# Designing a minibinder against a YCII-related domain-containing protein

The target is a YCII-related domain-containing protein from Actinomycetes.

Target sequence: MTARFAYFYLMGADTARIRSSARAHAEHWRTLALADYLGGPFGDRSGGLITFRADDVRDAERMVASDPFFLEGLLDSWTLKEWAVDGAPG

Starting binder sequence: SKLEEKNKKEAKKTIKVAEEQVPVYKKKLEELKGNKEALEELRREVRRATESQVKKIALDLESLEELRKYLNPINKIDDKILKMIEEYLAQ

Backbone model:
């Protein structure tokens, strides 16, 4: 009954604020303990990709809305999409 | 919905209150000039107030884009205040 979501984000220009909030951002996602969680920053640290299961898009949106990166306005861009994994049974 | 419109009204009120605090902080910064410990405490106070302000904005808006619309003004106001504090700390 849950769906998969993909959350893609790019960091803004405030490097000092981003650095000081990075631990809280990681802790936010760690403590949610989401099913099928796989996430982390891009190798060049320009942003990150986080994938997970949630009950519906509103629940997924609430998880993103509570992320310190989102709340503090530190993102240049962000996208949240329900993700139909290729080859997965229906 | 009526709940969504209530949430938008409360978010706008929160923004207005934040705007009204800018001159209050400006006056407080002048009073604390040269007092590094007090300025550092003021910085912590502003960050805690930001956390409180965003919690007042309901997450039950139509979308993340709509929520961002109301959070952006709050983030900008608080950034302005924090920058002023950093300038006084650099003196």
């Amino acid at each position: 009954m849950t769906a998969r979501f993909a959350y893609f984000y790019l960091m803004g220009a405030d490097t000092a604020r981003i650095r000081s909030s990075a631990r809280a951002h990681a802790e936010h996602w760690r403590t949610l303990a989401l099913a099928d969680y796989l996430g982390g920053p891009f190798g060049d640290r320009s942003g990150g990709l986080i994938t997970f299961r949630a009950d519906d898009v509103r629940d997924a949106e609430r998880m993103v809305a509570s992320d310190p990166f989102f709340l503090e306005g530190l993102l240049d861009s962000w996208t949240l999409k329900e993700w139909a994994v290729d080859g997965a049974p229906g | 919905s009526k709940l969504e419109e209530k949430n938008k009204k409360e978010a706008k009120k929160t923004i207005k209150v934040a705007e009204e605090q800018v001159p209050v902080y400006k006056k407080k910064l002048e009073e604390l000039k040269g007092n590094k410990e007090a300025l550092e405490e003021l910085r912590r106070e502003v960050r805690r107030a930001t956390e409180s302000q965003v919690k007042k904005i309901a997450l039950d808006l139509e979308s993340l884009e709509e929520l961002r619309k109301y959070l952006n003004p709050i983030n900008k106001i608080d950034d302005k205040i924090l920058k002023m504090i950093e300038e006084y700390l650099a003196q």

All structures and outcomes here are computed predictions, and none has been confirmed by experiment.

## Binder helix 3 and the loop leading into it

Can R68Q be regarded as beneficial compared with the starting binder, the first reference? No, it is predicted to be highly detrimental. Binder R68, on helix 3, lies against target F70 and forms a hydrogen bond to its backbone. With glutamine there, the binder has no reliably modelled position on the target. Glutamine can donate hydrogen bonds, but it may lack the reach to do both of arginine's jobs.

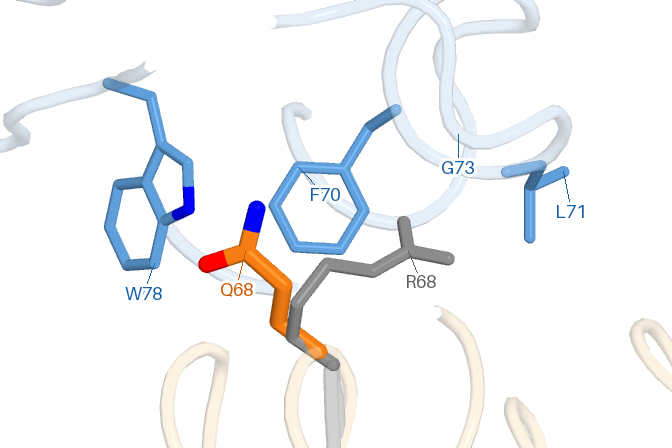
R68Q, with the old side chain in gray, the new one in orange, and target F70, L71, G73 and W78 in blue. In every panel, a dashed line is a polar contact in that particular model; only those that persist from model to model count as bonds in the text.

What would you expect if E62S were applied to the starting binder? Expect much weaker binding. Binder E62, in the loop between helices 2 and 3, only grazes target R58 and E61, yet the serine variant yields no trustworthy complex. Such faint contacts do not explain so large a loss.

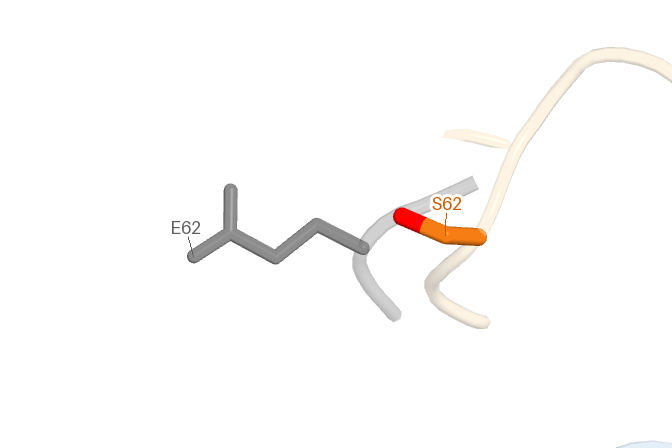
E62S, with no target residue near enough to be drawn.

Is the L67F variant predicted to strengthen or weaken binding? It is predicted to weaken it greatly. Binder L67, on helix 3, rests against target A65 and F70, whereas the variant cannot be placed with confidence. Phenylalanine is also hydrophobic, so the likely difficulty is fitting its larger, rigid ring into that space.

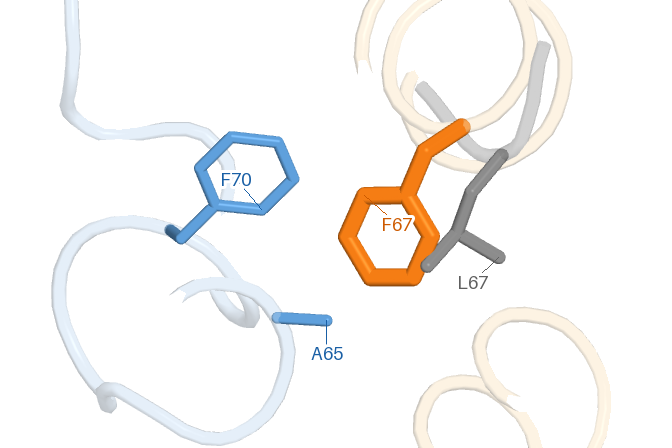
L67F beside target A65 and F70.

Does the S63Y variant gain or lose affinity? It loses a great deal of predicted affinity. Binder S63 sits in the loop just before helix 3 and makes only glancing contact with target E61. With tyrosine, no dependable binding arrangement emerges. A bulky ring may crowd the start of the helix, though the contacts alone do not establish this.

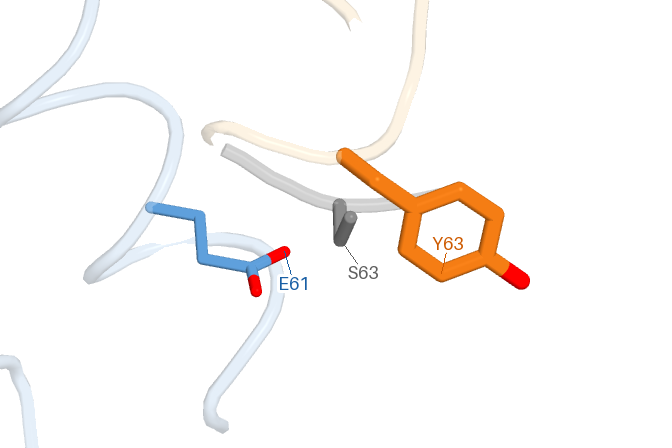
S63Y beside target E61.

Does the L61M variant represent an improvement in binding? Yes, a predicted improvement, and it becomes the reference. Leucine and methionine at this binder loop position both make a backbone hydrogen bond with target R58. The only new feature is that binder E65 comes near the similarly charged target E61, which should not help. Methionine's flexibility might suit the loop, but the contacts leave the gain unexplained.

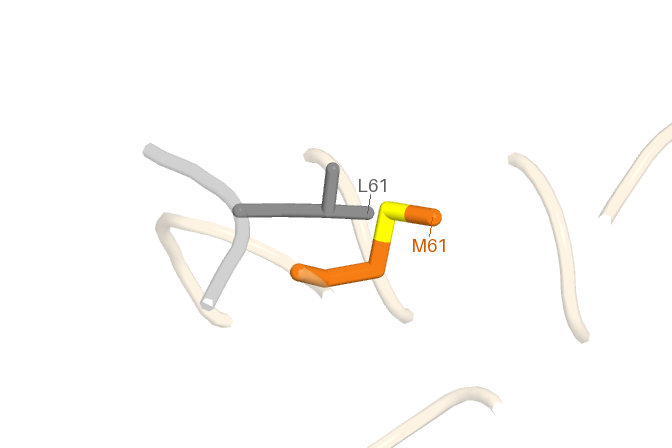
L61M, with no target residue within drawing range.

With M61 in place, can E62S be regarded as beneficial? Yes, it is predicted to be beneficial, and the reference becomes L61M+E62S. Serine brushes target R58 and E61 just as glutamate does, so no new contact accounts for the gain. The same substitution is very damaging in the starting binder, which shows that its modelled effect depends on the neighboring residue.

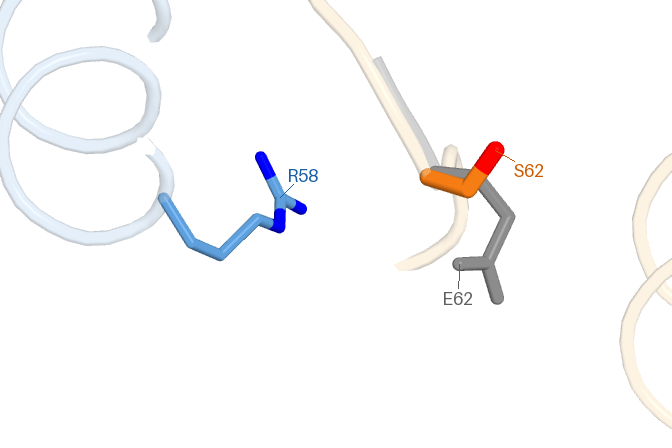
E62S beside target R58.

What would you expect if R68Q were added to L61M+E62S? Expect far weaker binding. Binder R68 still leans on target F70 and bonds to its backbone, and the glutamine variant again lacks a credible placement. The two loop substitutions apparently cannot make up for losing the arginine.

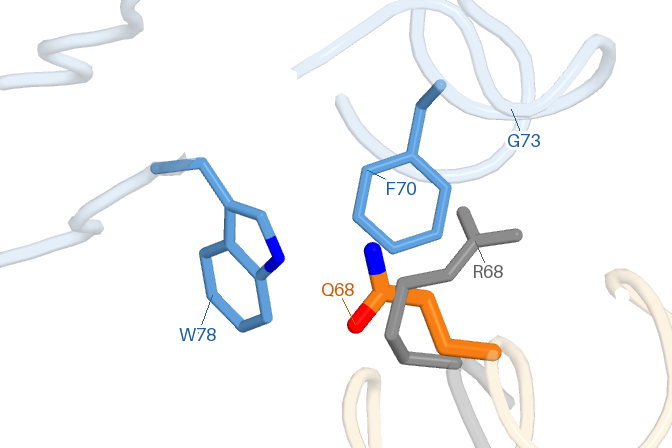
R68Q with target F70, G73 and W78.

## Helix 3 opposite target F70 and W78

Is the E65Q variant predicted to strengthen or weaken binding? It is predicted to weaken it. Binder E65, on helix 3, sits against target W78, while glutamine hardly reaches that ring. Removing a negative charge earlier seen near target E61 might seem helpful, but the looser contact with target W78 may matter more.

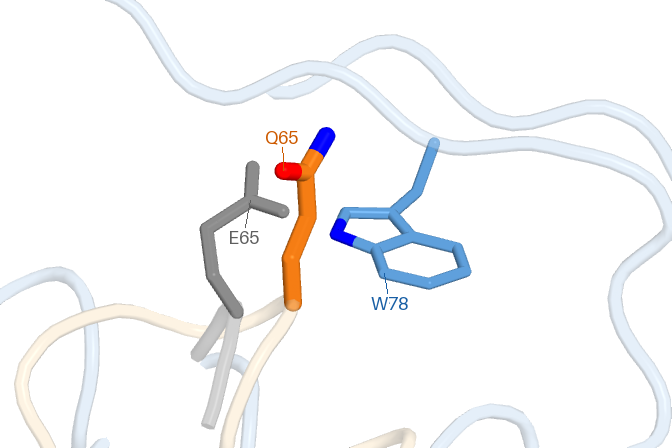
E65Q beside target W78.

Does the L67T variant gain or lose affinity? It gains predicted affinity, making L61M+E62S+L67T the reference. Binder L67 contacts target A65 and F70, and threonine keeps only the contact with F70. Taken with the earlier loss for phenylalanine, this suggests that a compact side chain lets helix 3 settle better against the target, even though it touches less.

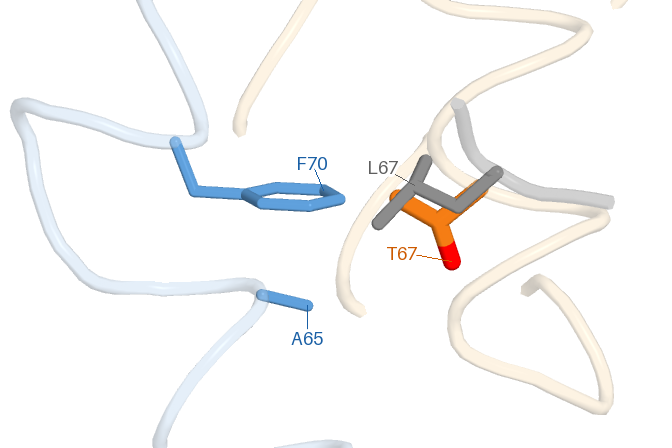
L67T beside target A65 and F70.

Does R68Q represent an improvement once T67 is next to it? No, it is a predicted regression, though a milder one than before. Binder R68 now lies against both target F70 and W78 and still bonds to the F70 backbone. This time the variant can be placed, but glutamine loses the hydrogen bond and only skims the two rings. That supports the idea that arginine's length matters here.

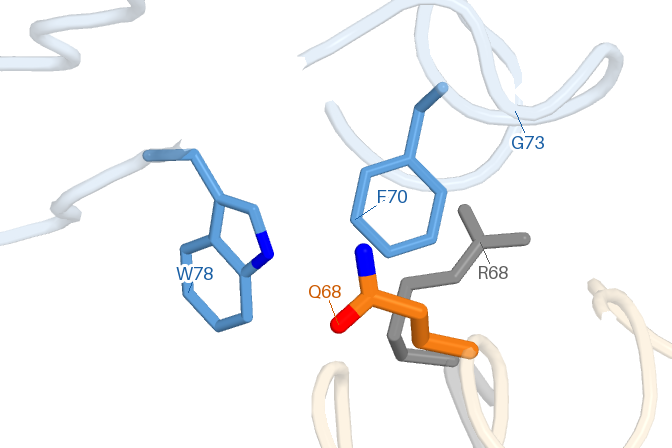
R68Q near target F70, G73 and W78.

## Helix 2 and the connecting loop

Can V54K be regarded as beneficial for engaging the target? No, it is predicted to be inconsequential, so the reference keeps V54. Both side chains at this helix 2 position contact target L71, lysine presumably through its hydrocarbon stem. Elsewhere, binder R47 gains contact with target R17, binder K55 meets target L71, and binder D79 is no longer close to the like charge of target D14. However, binder R68 loses its hydrogen bond to target F70, and binder D78 its salt bridge with target R17. These shifts may cancel out.

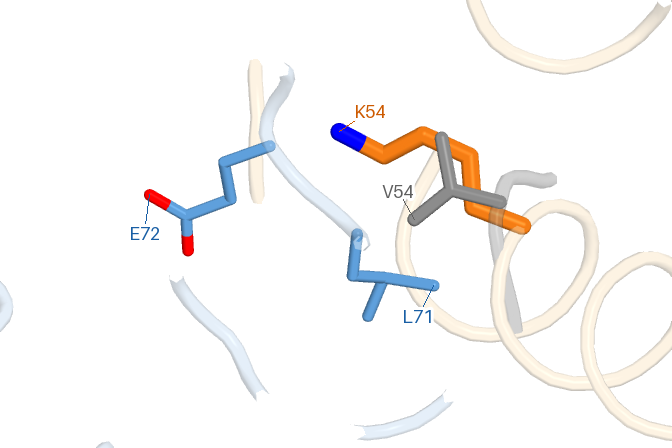
V54K beside target L71 and E72.

What would you expect if S62N were applied to the reference? Expect roughly unchanged binding, and S62 stays. In the current reference, binder S62 makes a backbone hydrogen bond with target R58, and asparagine preserves it. A main-chain interaction can plausibly tolerate either small polar side chain.

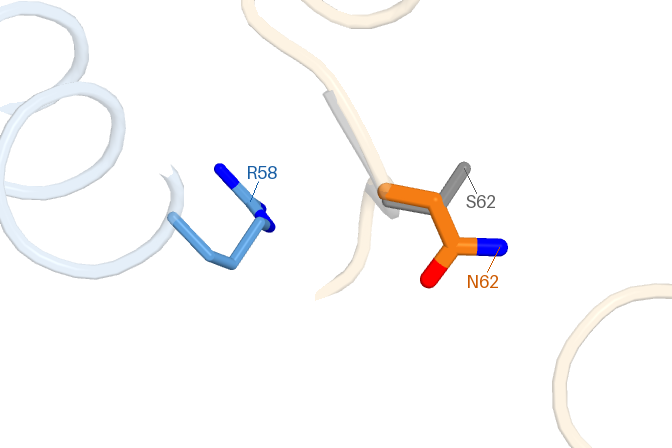
S62N beside target R58.

## The target-facing sides of helices 2 and 3

Is the L64Q variant predicted to strengthen or weaken binding? It is predicted to weaken it severely. Binder L64, near the start of helix 3, nestles among target E61, V64, A65, F70, W78 and L80, a mostly hydrophobic pocket. The glutamine variant gives no convincing complex. Burying a polar amide there probably costs hydrogen bonds to water that the pocket cannot replace.

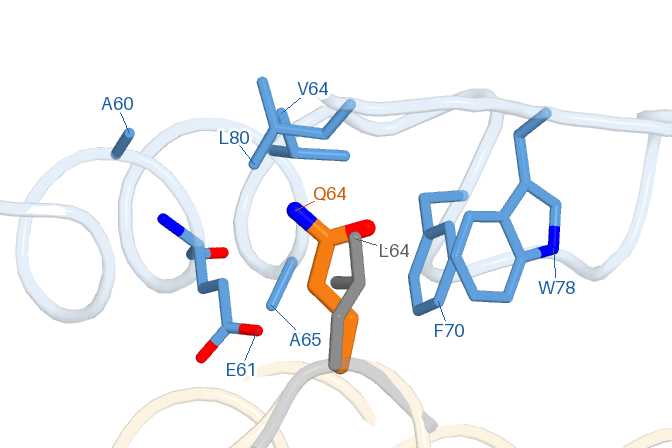
L64Q laid onto the earlier design's pose, among target A60, E61, V64, A65, F70, W78 and L80.

Does the R47K variant gain or lose affinity? Neither, as predicted affinity is about the same, and the reference retains R47. This binder arginine, on helix 2, forms a salt bridge with target E72 but also lies near the positive target R17. Lysine makes no lasting contact with the target. Giving up an attraction and a repulsion together may leave little net change.

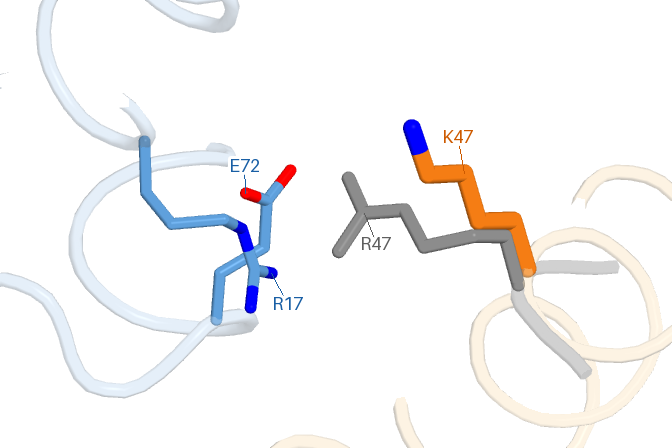
R47K with target R17 and E72.

Does the L71Q variant represent an improvement in binding? No, it is a predicted regression. Binder L71, on helix 3, presses against target F70 and the target's own L71. Glutamine makes only faint contact with either, although binder K55 gains contact with target L71. This nonpolar patch seems to prefer a nonpolar partner.

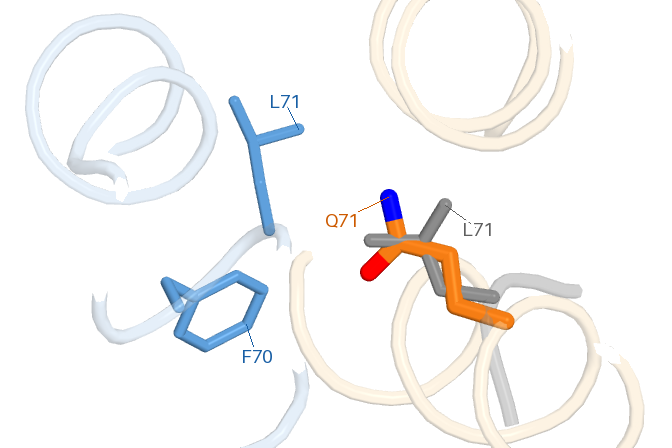
Binder L71Q beside target F70 and L71.

Can L64A be regarded as beneficial for engaging the target? No, it is predicted to be strongly detrimental. Binder L64 reaches into the pocket lined by target V64, F70, W78 and L80, and with alanine the binder's placement becomes uncertain. Alanine is nonpolar but probably too short to fill the space. Together with L64Q, this suggests that the pocket needs both bulk and hydrophobicity.

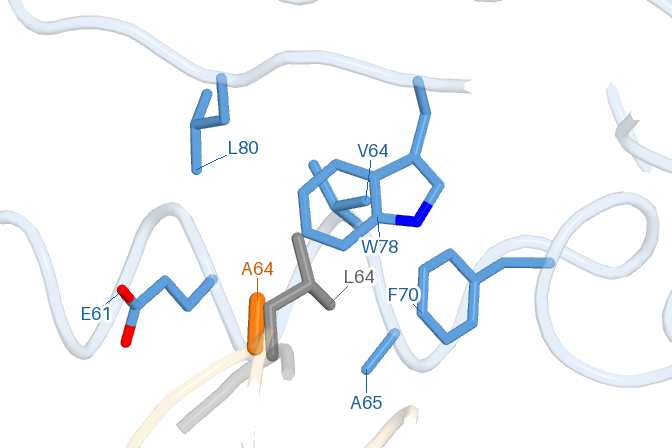
L64A among target E61, V64, A65, F70, W78 and L80.

What would you expect if A58K were applied to the reference? Expect much weaker binding. Binder A58, on helix 2, fits against target A65, whereas lysine finds no stable partner on the target. Binder E65 also moves near the like charge of target E61. Two alanines allow helices to approach closely, so a long, charged side chain probably disturbs that fit.

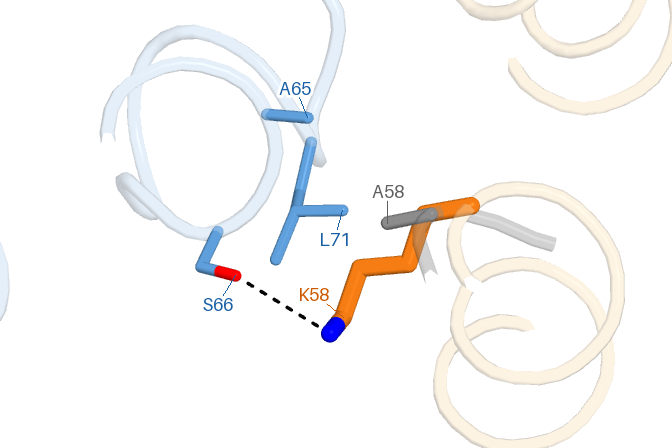
A58K with target A65, S66 and L71.

## The whole interface

The best design is L61M+E62S+L67T. It is predicted to bind far better than the starting binder, and its interface is modelled with confidence.

Final binder sequence: SKLEEKNKKEAKKTIKVAEEQVPVYKKKLEELKGNKEALEELRREVRRATESQVKKIALDMSSLEETRKYLNPINKIDDKILKMIEEYLAQ

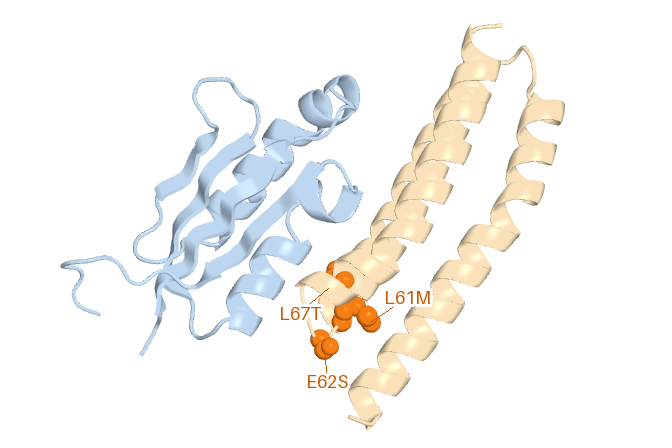
The final complex, with the target in pale blue, the binder in pale orange and the side chains of L61M+E62S+L67T as orange spheres.

The predictions favor a binder whose helix 3 covers the hydrophobic surface around target F70. Binder position 64 wants a sizeable nonpolar side chain such as leucine, and position 71 wants a hydrophobic partner for target F70 and L71. Arginine is favored at binder position 68, where it reaches the backbone of target F70, and glutamate at 65, beside target W78. Glutamine weakens predicted binding at all four positions, as does alanine at 64.

Around this core, the predictions favor small binder residues: alanine at 58, serine at 63 and threonine at 67. The larger lysine, tyrosine and phenylalanine tried at those respective positions are best avoided. The binder loop meets target R58 through backbone hydrogen bonds and fares best with methionine at 61 and, once that is present, serine or asparagine at 62.

The edge of the interface appears more tolerant, with lysine making little predicted difference at binder position 47 or 54. Binder N75 bonds to the backbone of target L71, binder D78 pairs with target R17, and binder D79 remains near the like charge of target D14, but no variant tests those positions directly.